# A Minibinder Interface with the Netrin Receptor DCC

The starting design was a 66-residue minibinder with three helices, the first two of which lay against the strands and loops of a fibronectin type-III domain from the human netrin receptor DCC. Every structure and binding effect described here was predicted by computation, not measured.

Target sequence: APRDVVPVLVSSRFVRLSWRPPAEAKGNIQTFTVFFSREGDNRERALNTTQPGSLQLTVGNLKPEAMYTFRVVAYNEWGPGESSQPIKVATQPE

Starting design: SNMSPAERLQFQKEIAGFLADLLKEKGADSGEGQSDYRHMLEDFRKFLTPAEIRFVINRVKELLAQ

Structure prediction before any mutation:
């Protein structure tokens, strides 16, 4: 699973995340997917990294003063790996 | 922030994509769309240089032109 998932920039409408690759990465990691949802909402949304090997992603179009949960999954030739533990991040007021 | 030049460029492209998507969804000519666009741009201005903001604005125009 991706390690040390942290918010490196937090604003009212976006969060930029950074992480480390899985310790036991089998195969070549192709992309990462960030799954996120607003607290109280049952729907997860997803964004993929676009550059191979990227360990950061900006998640935008978020609501201000809201709590979001984020988790990261690495994909290799054989599909998804294990999810990171979710983290909670509160967006800032406007 | 201690982003590399490549990471900063990717950040700028991601921002422009979010702003273009916002304007497409809400209508580029709508008051709500323009208000949201300005708020997000002001928020991003805290993290970007003036030249990088100009890049984002121009990139949004490109994405909207289709």
């Amino acid at each position: 699973a991706p390690r040390d998932v942290v918010p490196v920039l937090v604003s009212s409408r976006f969060v930029r995340l950074s992480w480390r690759p899985p310790a036991e990465a089998k195969g070549n990691i192709q992309t990462f997917t960030v799954f996120f949802s607003r607290e109280g909402d049952n729907r997860e949304r997803a964004l993929n990294t676009t550059q191979p090997g990227s360990l950061q992603l900006t998640v935008g179009n978020l609501k201000p003063e809201a709590m979001y949960t984020f988790r990261v999954v690495a994909y290799n030739e054989w599909g998804p790996g294990e999810s990171s533990q979710p983290i909670k991040v509160a967006t800032q007021p406007e | 922030s201690n982003m590399s030049p490549a990471e900063r460029l990717q950040f700028q492209k991601e921002i422009a994509g979010f702003l273009a998507d916002l304007l497409k969804e809400k209508g580029a000519d709508s008051g709500e769309g323009q208000s949201d666009y300005r708020h997000m741009l002001e928020d991003f201005r805290k993290f970007l240089t003036p030249a990088e903001i100009r890049f984002v604005i121009n990139r949004v125009k490109e994405l909207l032109a289709q």

On helix 1 of the binder, Phe11 rested against target Leu9, Phe14, Arg16 and Thr58, and Phe18 covered target Thr58 through Gly60. Between them, binder Glu14 formed a salt bridge with target Arg16 and hydrogen-bonded to target Thr58. Binder Gln10 hydrogen-bonded to target Thr50, while Met3, in the binder's opening loop, touched target Arg16.

On helix 2, Asp43 hydrogen-bonded to target Ser11 and Ser12, and binder Phe44 and Phe47 met target Phe14. Each round below made one mutation in the parent, meaning the best design so far, and was judged against it.

## Helix 2 beside target Arg13 and Phe14

Round 1 made F47I, replacing a binder ring that lay against target Leu9 and Phe14. Predicted target engagement was reduced relative to the parent, which was kept. The variant could not be placed reliably on the target, so its contacts were unknown. A shorter, branched isoleucine may have been unable to cover the hydrophobic surface that the ring spanned.

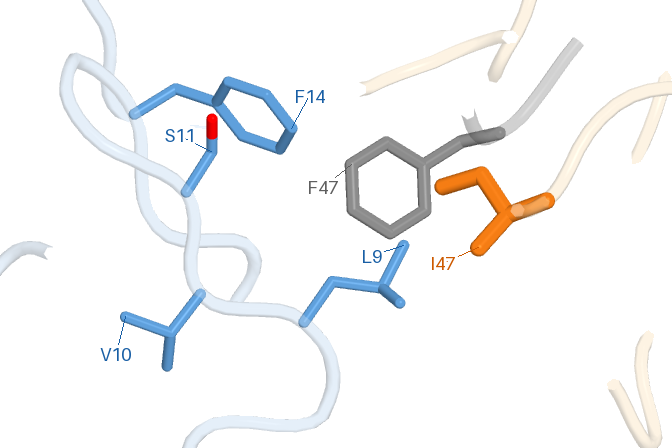
F47I near target Leu9, Val10, Ser11 and Phe14, with the old side chain in gray, the new one in orange and target residues in blue. Only one of the repeated predictions is pictured each time, with dashes for its possible hydrogen bonds; the text follows the consensus of the predictions, so the two can differ.

Round 2 made H39D, where the binder's histidine only grazed target Arg13 and Glu94. In comparison to the parent, the variant showed essentially no change in predicted affinity, and it was set aside. The binder shifted, and Asp39 found no lasting partner. Any attraction to the target's arginine may have been offset by the nearby glutamate.

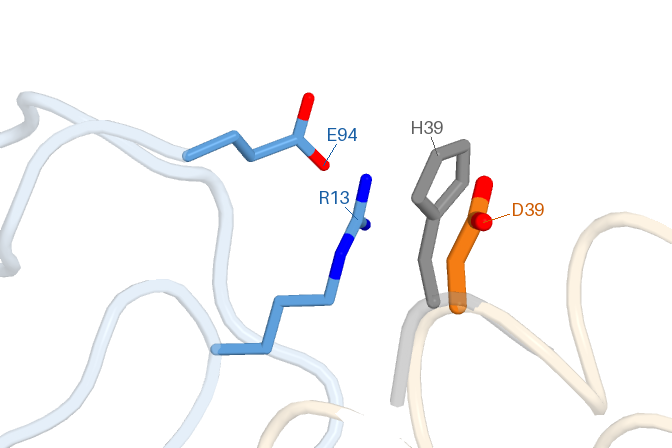
H39D with target Arg13 and Glu94.

## Helix 1 along target Thr58 to Gly60

Round 3 turned to binder Phe18, which lay over target Thr58, Val59 and Gly60. The binder was modified through F18Q, and its predicted affinity rose sharply, making this variant the parent.

Gln18 hydrogen-bonded to the backbone of target Thr58 and Gly60. The binder also settled differently, bringing its Glu14, His39 and Met40 against target Leu57, Arg13 and Gly60, respectively. Exposed backbone offers polar groups that an amide can satisfy and a phenyl ring can only cover, which probably explained the gain.

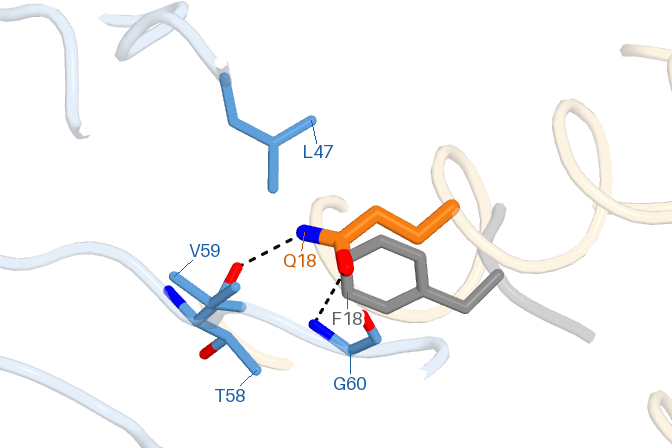
F18Q with target Leu47, Thr58, Val59 and Gly60.

## Helix 3

Round 4 made E62Q, neutralizing a binder glutamate that had no persistent contact with the target. The mutation left the modelled complex about as stable as before and was not retained. Gln62 likewise stayed clear of the target. A salt bridge appeared elsewhere, between binder Asp36 and target Arg13, without evident benefit.

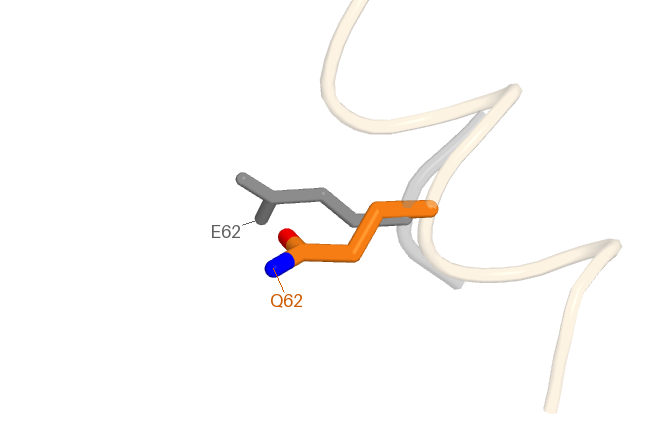
E62Q, with no target residue near enough to be shown.

## Helix 2 against the target loops

Round 5 made D43T. Binder Asp43 had hydrogen-bonded to target Ser11 and Ser12 and to the backbone of Ser12 and Arg13, while also touching target Phe14. This mutation worsened predicted binding greatly, and the parent stood.

Thr43 rested against target Arg13 and Phe14 but made none of those hydrogen bonds. Elsewhere, binder Leu22 reached target Asn61, and binder Glu14 lost its packing against target Thr58. Simple contact apparently could not replace a carboxylate accepting hydrogen bonds from the loop.

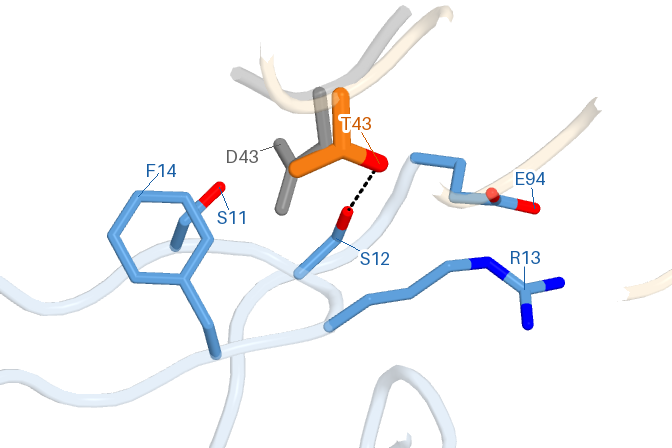
D43T beside target Ser11, Ser12, Arg13 and Phe14.

Round 6 made D43Q, exchanging the same loop-bound aspartate for a longer, neutral amide. The mutation was predicted to disfavor complex formation strongly, so Asp43 stayed. No dependable bound arrangement emerged. Since threonine and glutamine can both form hydrogen bonds, the site seemed to require something more specific, such as aspartate's charge or geometry.

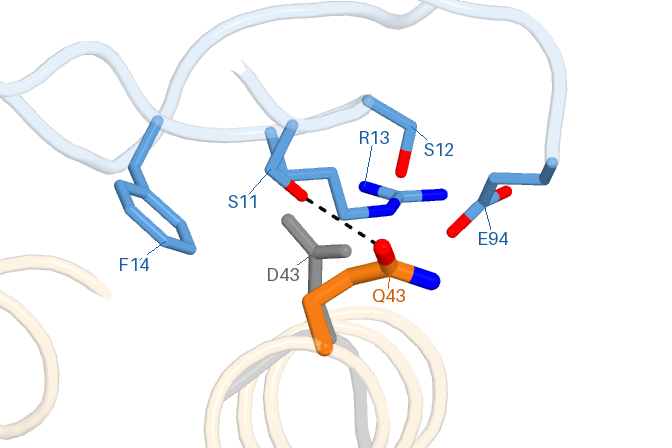
D43Q beside target Ser11, Ser12, Arg13 and Phe14.

Round 7 made M40N at a binder methionine that touched target Arg13, Gly60 and Asn61. Computed target engagement improved, and the variant became the parent.

Asn40 stayed against target Arg13 and hydrogen-bonded to both the side chain and the backbone of target Asn61. Binder Leu22 also met that residue, while binder Glu14 lost its packing against target Thr58. A short amide probably suited this polar loop better than a flexible hydrophobic chain.

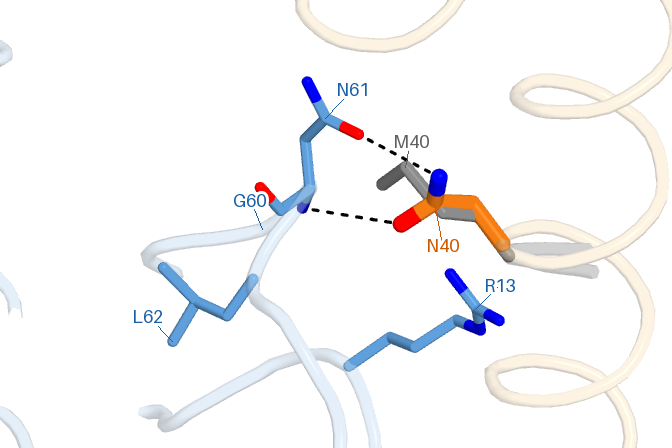
M40N with target Arg13, Gly60, Asn61 and Leu62.

## Around target Phe14 and Arg16

Round 8 made F44A, removing a binder ring that leaned on target Phe14. Compared with the parent, the binder carrying F44A showed a gain in predicted affinity and was carried forward.

Ala44 still touched target Phe14, and binder Ile15 now joined it. Binder Gln10 and Gln18 gained contact with target Gln51 and Val59, respectively. Meanwhile, binder Glu7 lost a hydrogen bond to target Gln56, and binder Phe11 parted from target Phe14. The large ring may have crowded the interface, so that removing it let the target's ring fit between the helices.

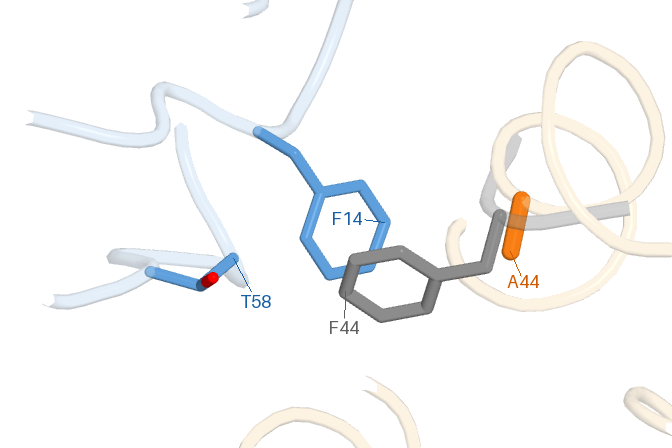
F44A with target Phe14 and Thr58.

Round 9 concerned binder Phe11, which by then contacted target Leu9, Arg16 and Thr58. With F11M, predicted affinity rose, and this variant took over as parent.

Met11 kept the contacts with target Arg16 and Thr58 but not Leu9. Binder Ile15 gained target Thr58, while binder Gln18 drew away from target Val59 and binder Asn40 from target Arg13. Methionine's flexibility may have eased the seating of helix 1, although the contacts alone did not clearly explain the gain.

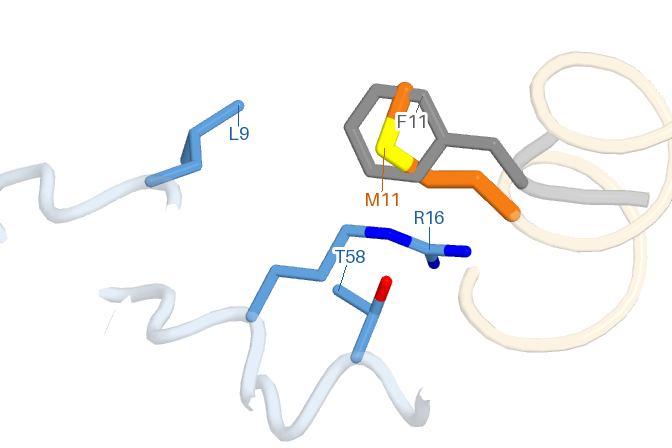
F11M with target Leu9, Arg16 and Thr58.

## Helix 1 facing target Asn61, Phe14 and Thr58

Round 10 made L22N, where the binder's leucine lay against target Asn61. The mutation tended to leave predicted binding alone, and leucine was kept. Asn22 touched the same partner. Binder Gln18 gained a backbone hydrogen bond with target Asn61, while binder Asn40 traded packing against target Asn61 for Arg13. These changes may have cancelled out.

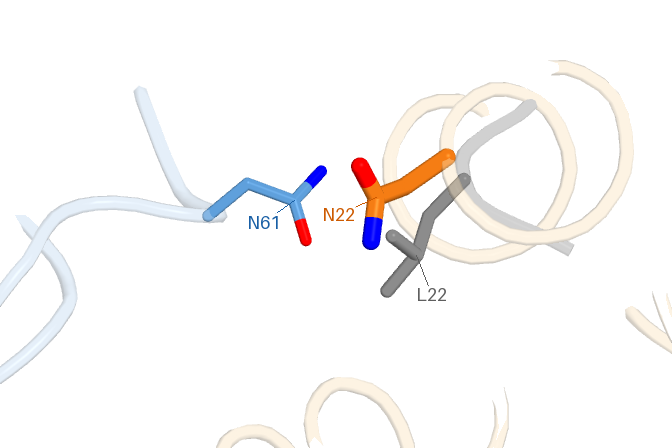
L22N next to target Asn61.

Round 11 made I15Y at the binder isoleucine that contacted both target Phe14 and Thr58. The mutation was predicted to disfavor complex formation heavily and was dropped.

Tyr15 touched the same residues and extended to target Gly60, but binder Met11 lost target Thr58 and binder Asn40 lost target Phe14. The bulkier, more polar side chain probably fitted the site poorly and displaced its neighbors.

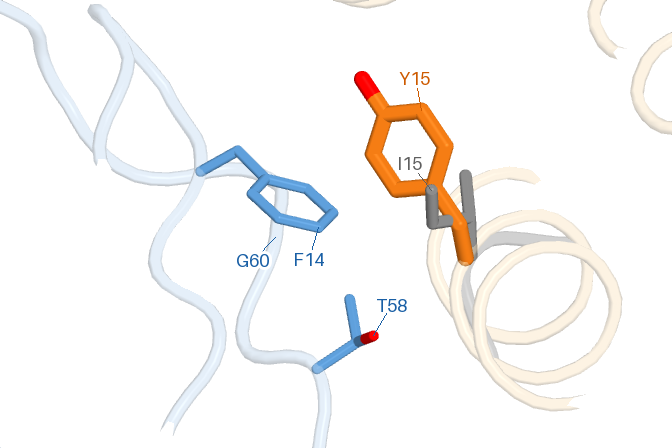
I15Y with target Phe14, Thr58 and Gly60.

Round 12 made I15K, putting a charge where isoleucine had met target Phe14 and Thr58. Predicted target engagement was greatly reduced, and the parent remained. The variant had no trustworthy position on the target. A plausible cause was the cost of taking a charged amine out of water and into a site suited to hydrocarbon.

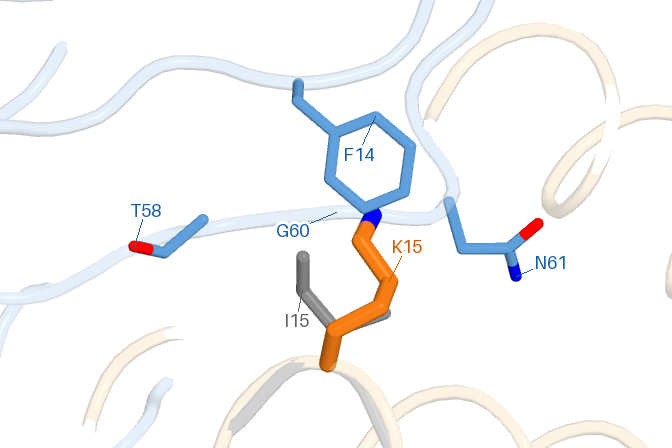
I15K, laid onto the parent's pose, with target Phe14, Thr58, Gly60 and Asn61.

## Binder positions 45 and 10

Round 13 made R45K at a helix 2 arginine that had no regular partner on the target. In comparison to the parent, the variant showed about the same computed affinity and was not adopted. Lys45 had no partner either, so this charge-preserving exchange presumably altered little that the target encountered.

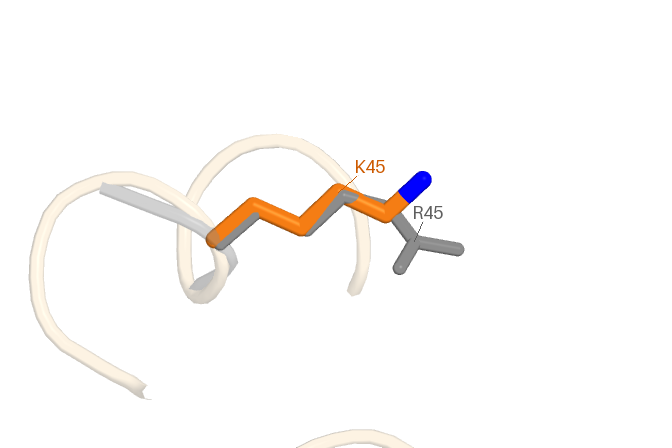
R45K, with no target residue close enough to appear.

Round 14 involved binder Gln10, which hydrogen-bonded to target Thr50. When the binder was modified through Q10T, its predicted affinity held steady, and the parent was kept. The shorter Thr10 lost that bond and only brushed target Gln51. The bond probably contributed little, as often happens where water can take a partner's place.

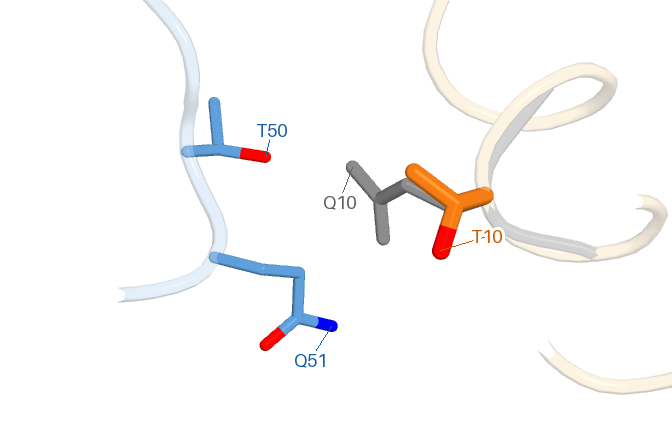
Q10T with target Thr50 and Gln51.

## Both helices around the target's Ser11 to Phe14 loop

Round 15 made D43N. Binder Asp43 was still hydrogen-bonded to target Ser11, Ser12 and the loop backbone, and it lay against target Ser12 through Phe14. The mutation severely destabilized the modelled complex and was discarded.

The variant's placement was too uncertain to assign contacts. Asparagine nearly matches aspartate in size, but it is neutral and replaces an accepting oxygen with a donating amide group. Together with the threonine and glutamine results, this suggested that the loop needed the carboxylate itself.

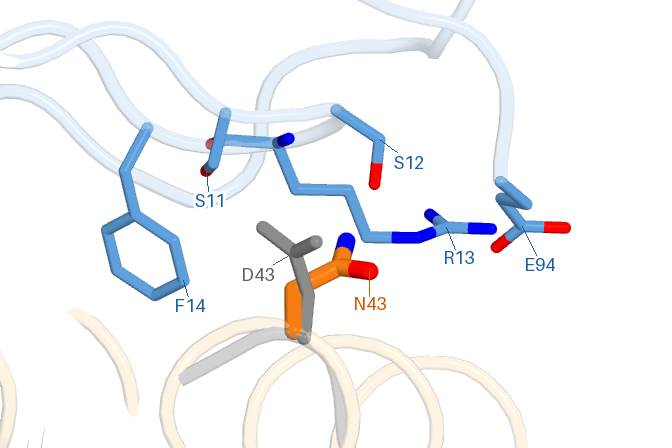
D43N, laid onto the parent's pose, beside target Ser11, Ser12, Arg13 and Phe14.

Round 16 made I15Q, again replacing the binder isoleucine that spanned target Phe14 and Thr58. Predicted binding became much worse, so Ile15 stayed. Gln15 kept contact with target Phe14 but lost Thr58. Tyrosine, lysine and glutamine are all longer and more polar than isoleucine, which pointed to a preference for a compact hydrophobic side chain.

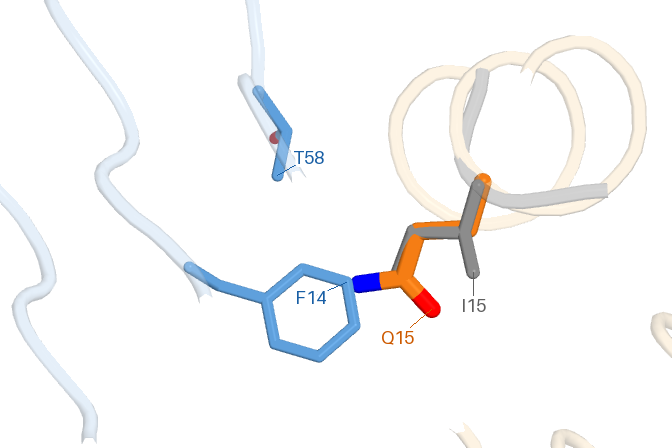
I15Q with target Phe14 and Thr58.

Round 17 made N40W, where the binder's asparagine touched target Phe14 and hydrogen-bonded to target Asn61. The mutation was predicted to disfavor complex formation by a wide margin, and the parent was unchanged.

Trp40 spread over target Arg13, Phe14, Gly60 and Asn61 without those hydrogen bonds. Binder Ile15 lost both target Phe14 and Thr58, and binder Met11 moved from target Thr58 to Leu9 and Phe14. Like methionine, tryptophan did not reproduce the amide's bonding, and its bulk seemed to unseat helix 1 as well.

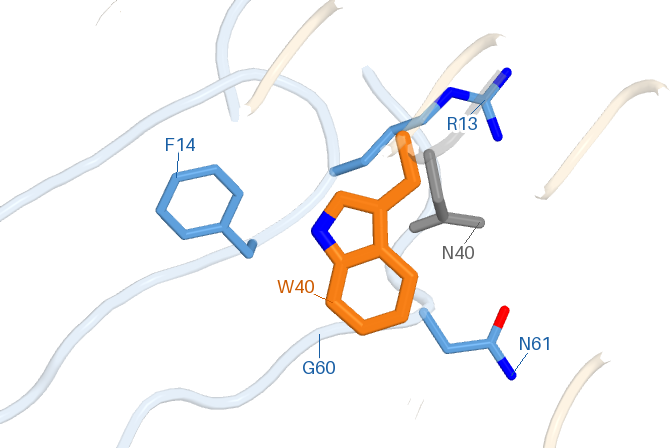
N40W with target Arg13, Phe14, Gly60 and Asn61.

## Helix 1 across target Arg16 and Thr58

Round 18 made E14Y. Binder Glu14 had formed a salt bridge with target Arg16, lain against target Leu57 and Thr58, and hydrogen-bonded to the latter's side chain and backbone. Predicted target engagement was reduced, and glutamate was retained.

Tyr14 instead lay against target Thr49, Thr50 and Leu57 and hydrogen-bonded to the Thr50 backbone. Binder Gln10 exchanged its bond to target Thr50 for bonds to target Arg16 and the Gln56 backbone. These interactions apparently did not repay the loss of the salt bridge and the bonds to target Thr58.

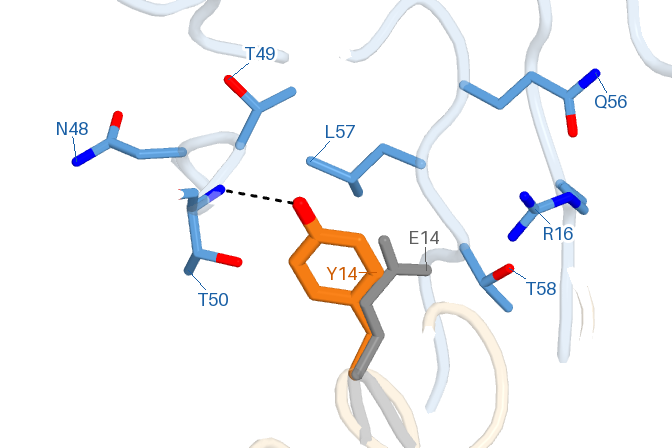
E14Y among target Arg16, Thr49, Thr50, Gln56, Leu57 and Thr58.

## The interface as a whole

The best design was the variant from round 9, which carried F18Q, M40N, F44A and F11M. Its predicted binding was far better than that of the starting design, and its interface was modelled with confidence.

Final design: SNMSPAERLQMQKEIAGQLADLLKEKGADSGEGQSDYRHNLEDARKFLTPAEIRFVINRVKELLAQ

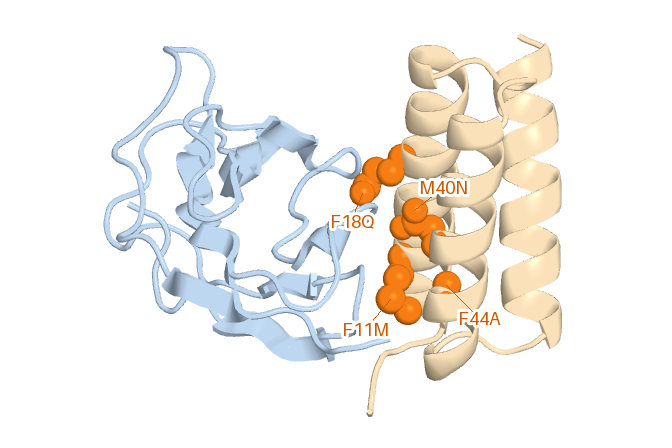
The whole final complex, with the target in pale blue, the binder in pale orange and the side chains that differ from the start as orange spheres.

The predictions favored a binder with well-placed polar side chains around a small hydrophobic center. On helix 2, they called for aspartate at position 43 to engage the target's Ser11 to Arg13 segment, and asparagine at 40 to pair with target Asn61. On helix 1, they preferred glutamine at 18 for the backbone of target Thr58 and Gly60, and glutamate at 14 to link target Arg16 and Thr58.

Around target Phe14, the favored binder residues were a compact isoleucine at 15, a small alanine at 44 and a phenylalanine at 47, with a flexible methionine at 11 lying nearby on target Arg16 and Thr58. Binder positions 10, 22, 39, 45 and 62 each tolerated the one mutation tried. The predictions argued against removing the carboxylate at binder position 43, placing long or polar side chains at 15, and trading the ring at 47 for isoleucine. They also disfavored the aromatic residues tried at 11, 14, 15, 18, 40 and 44, where smaller side chains matched to the local chemistry fared better.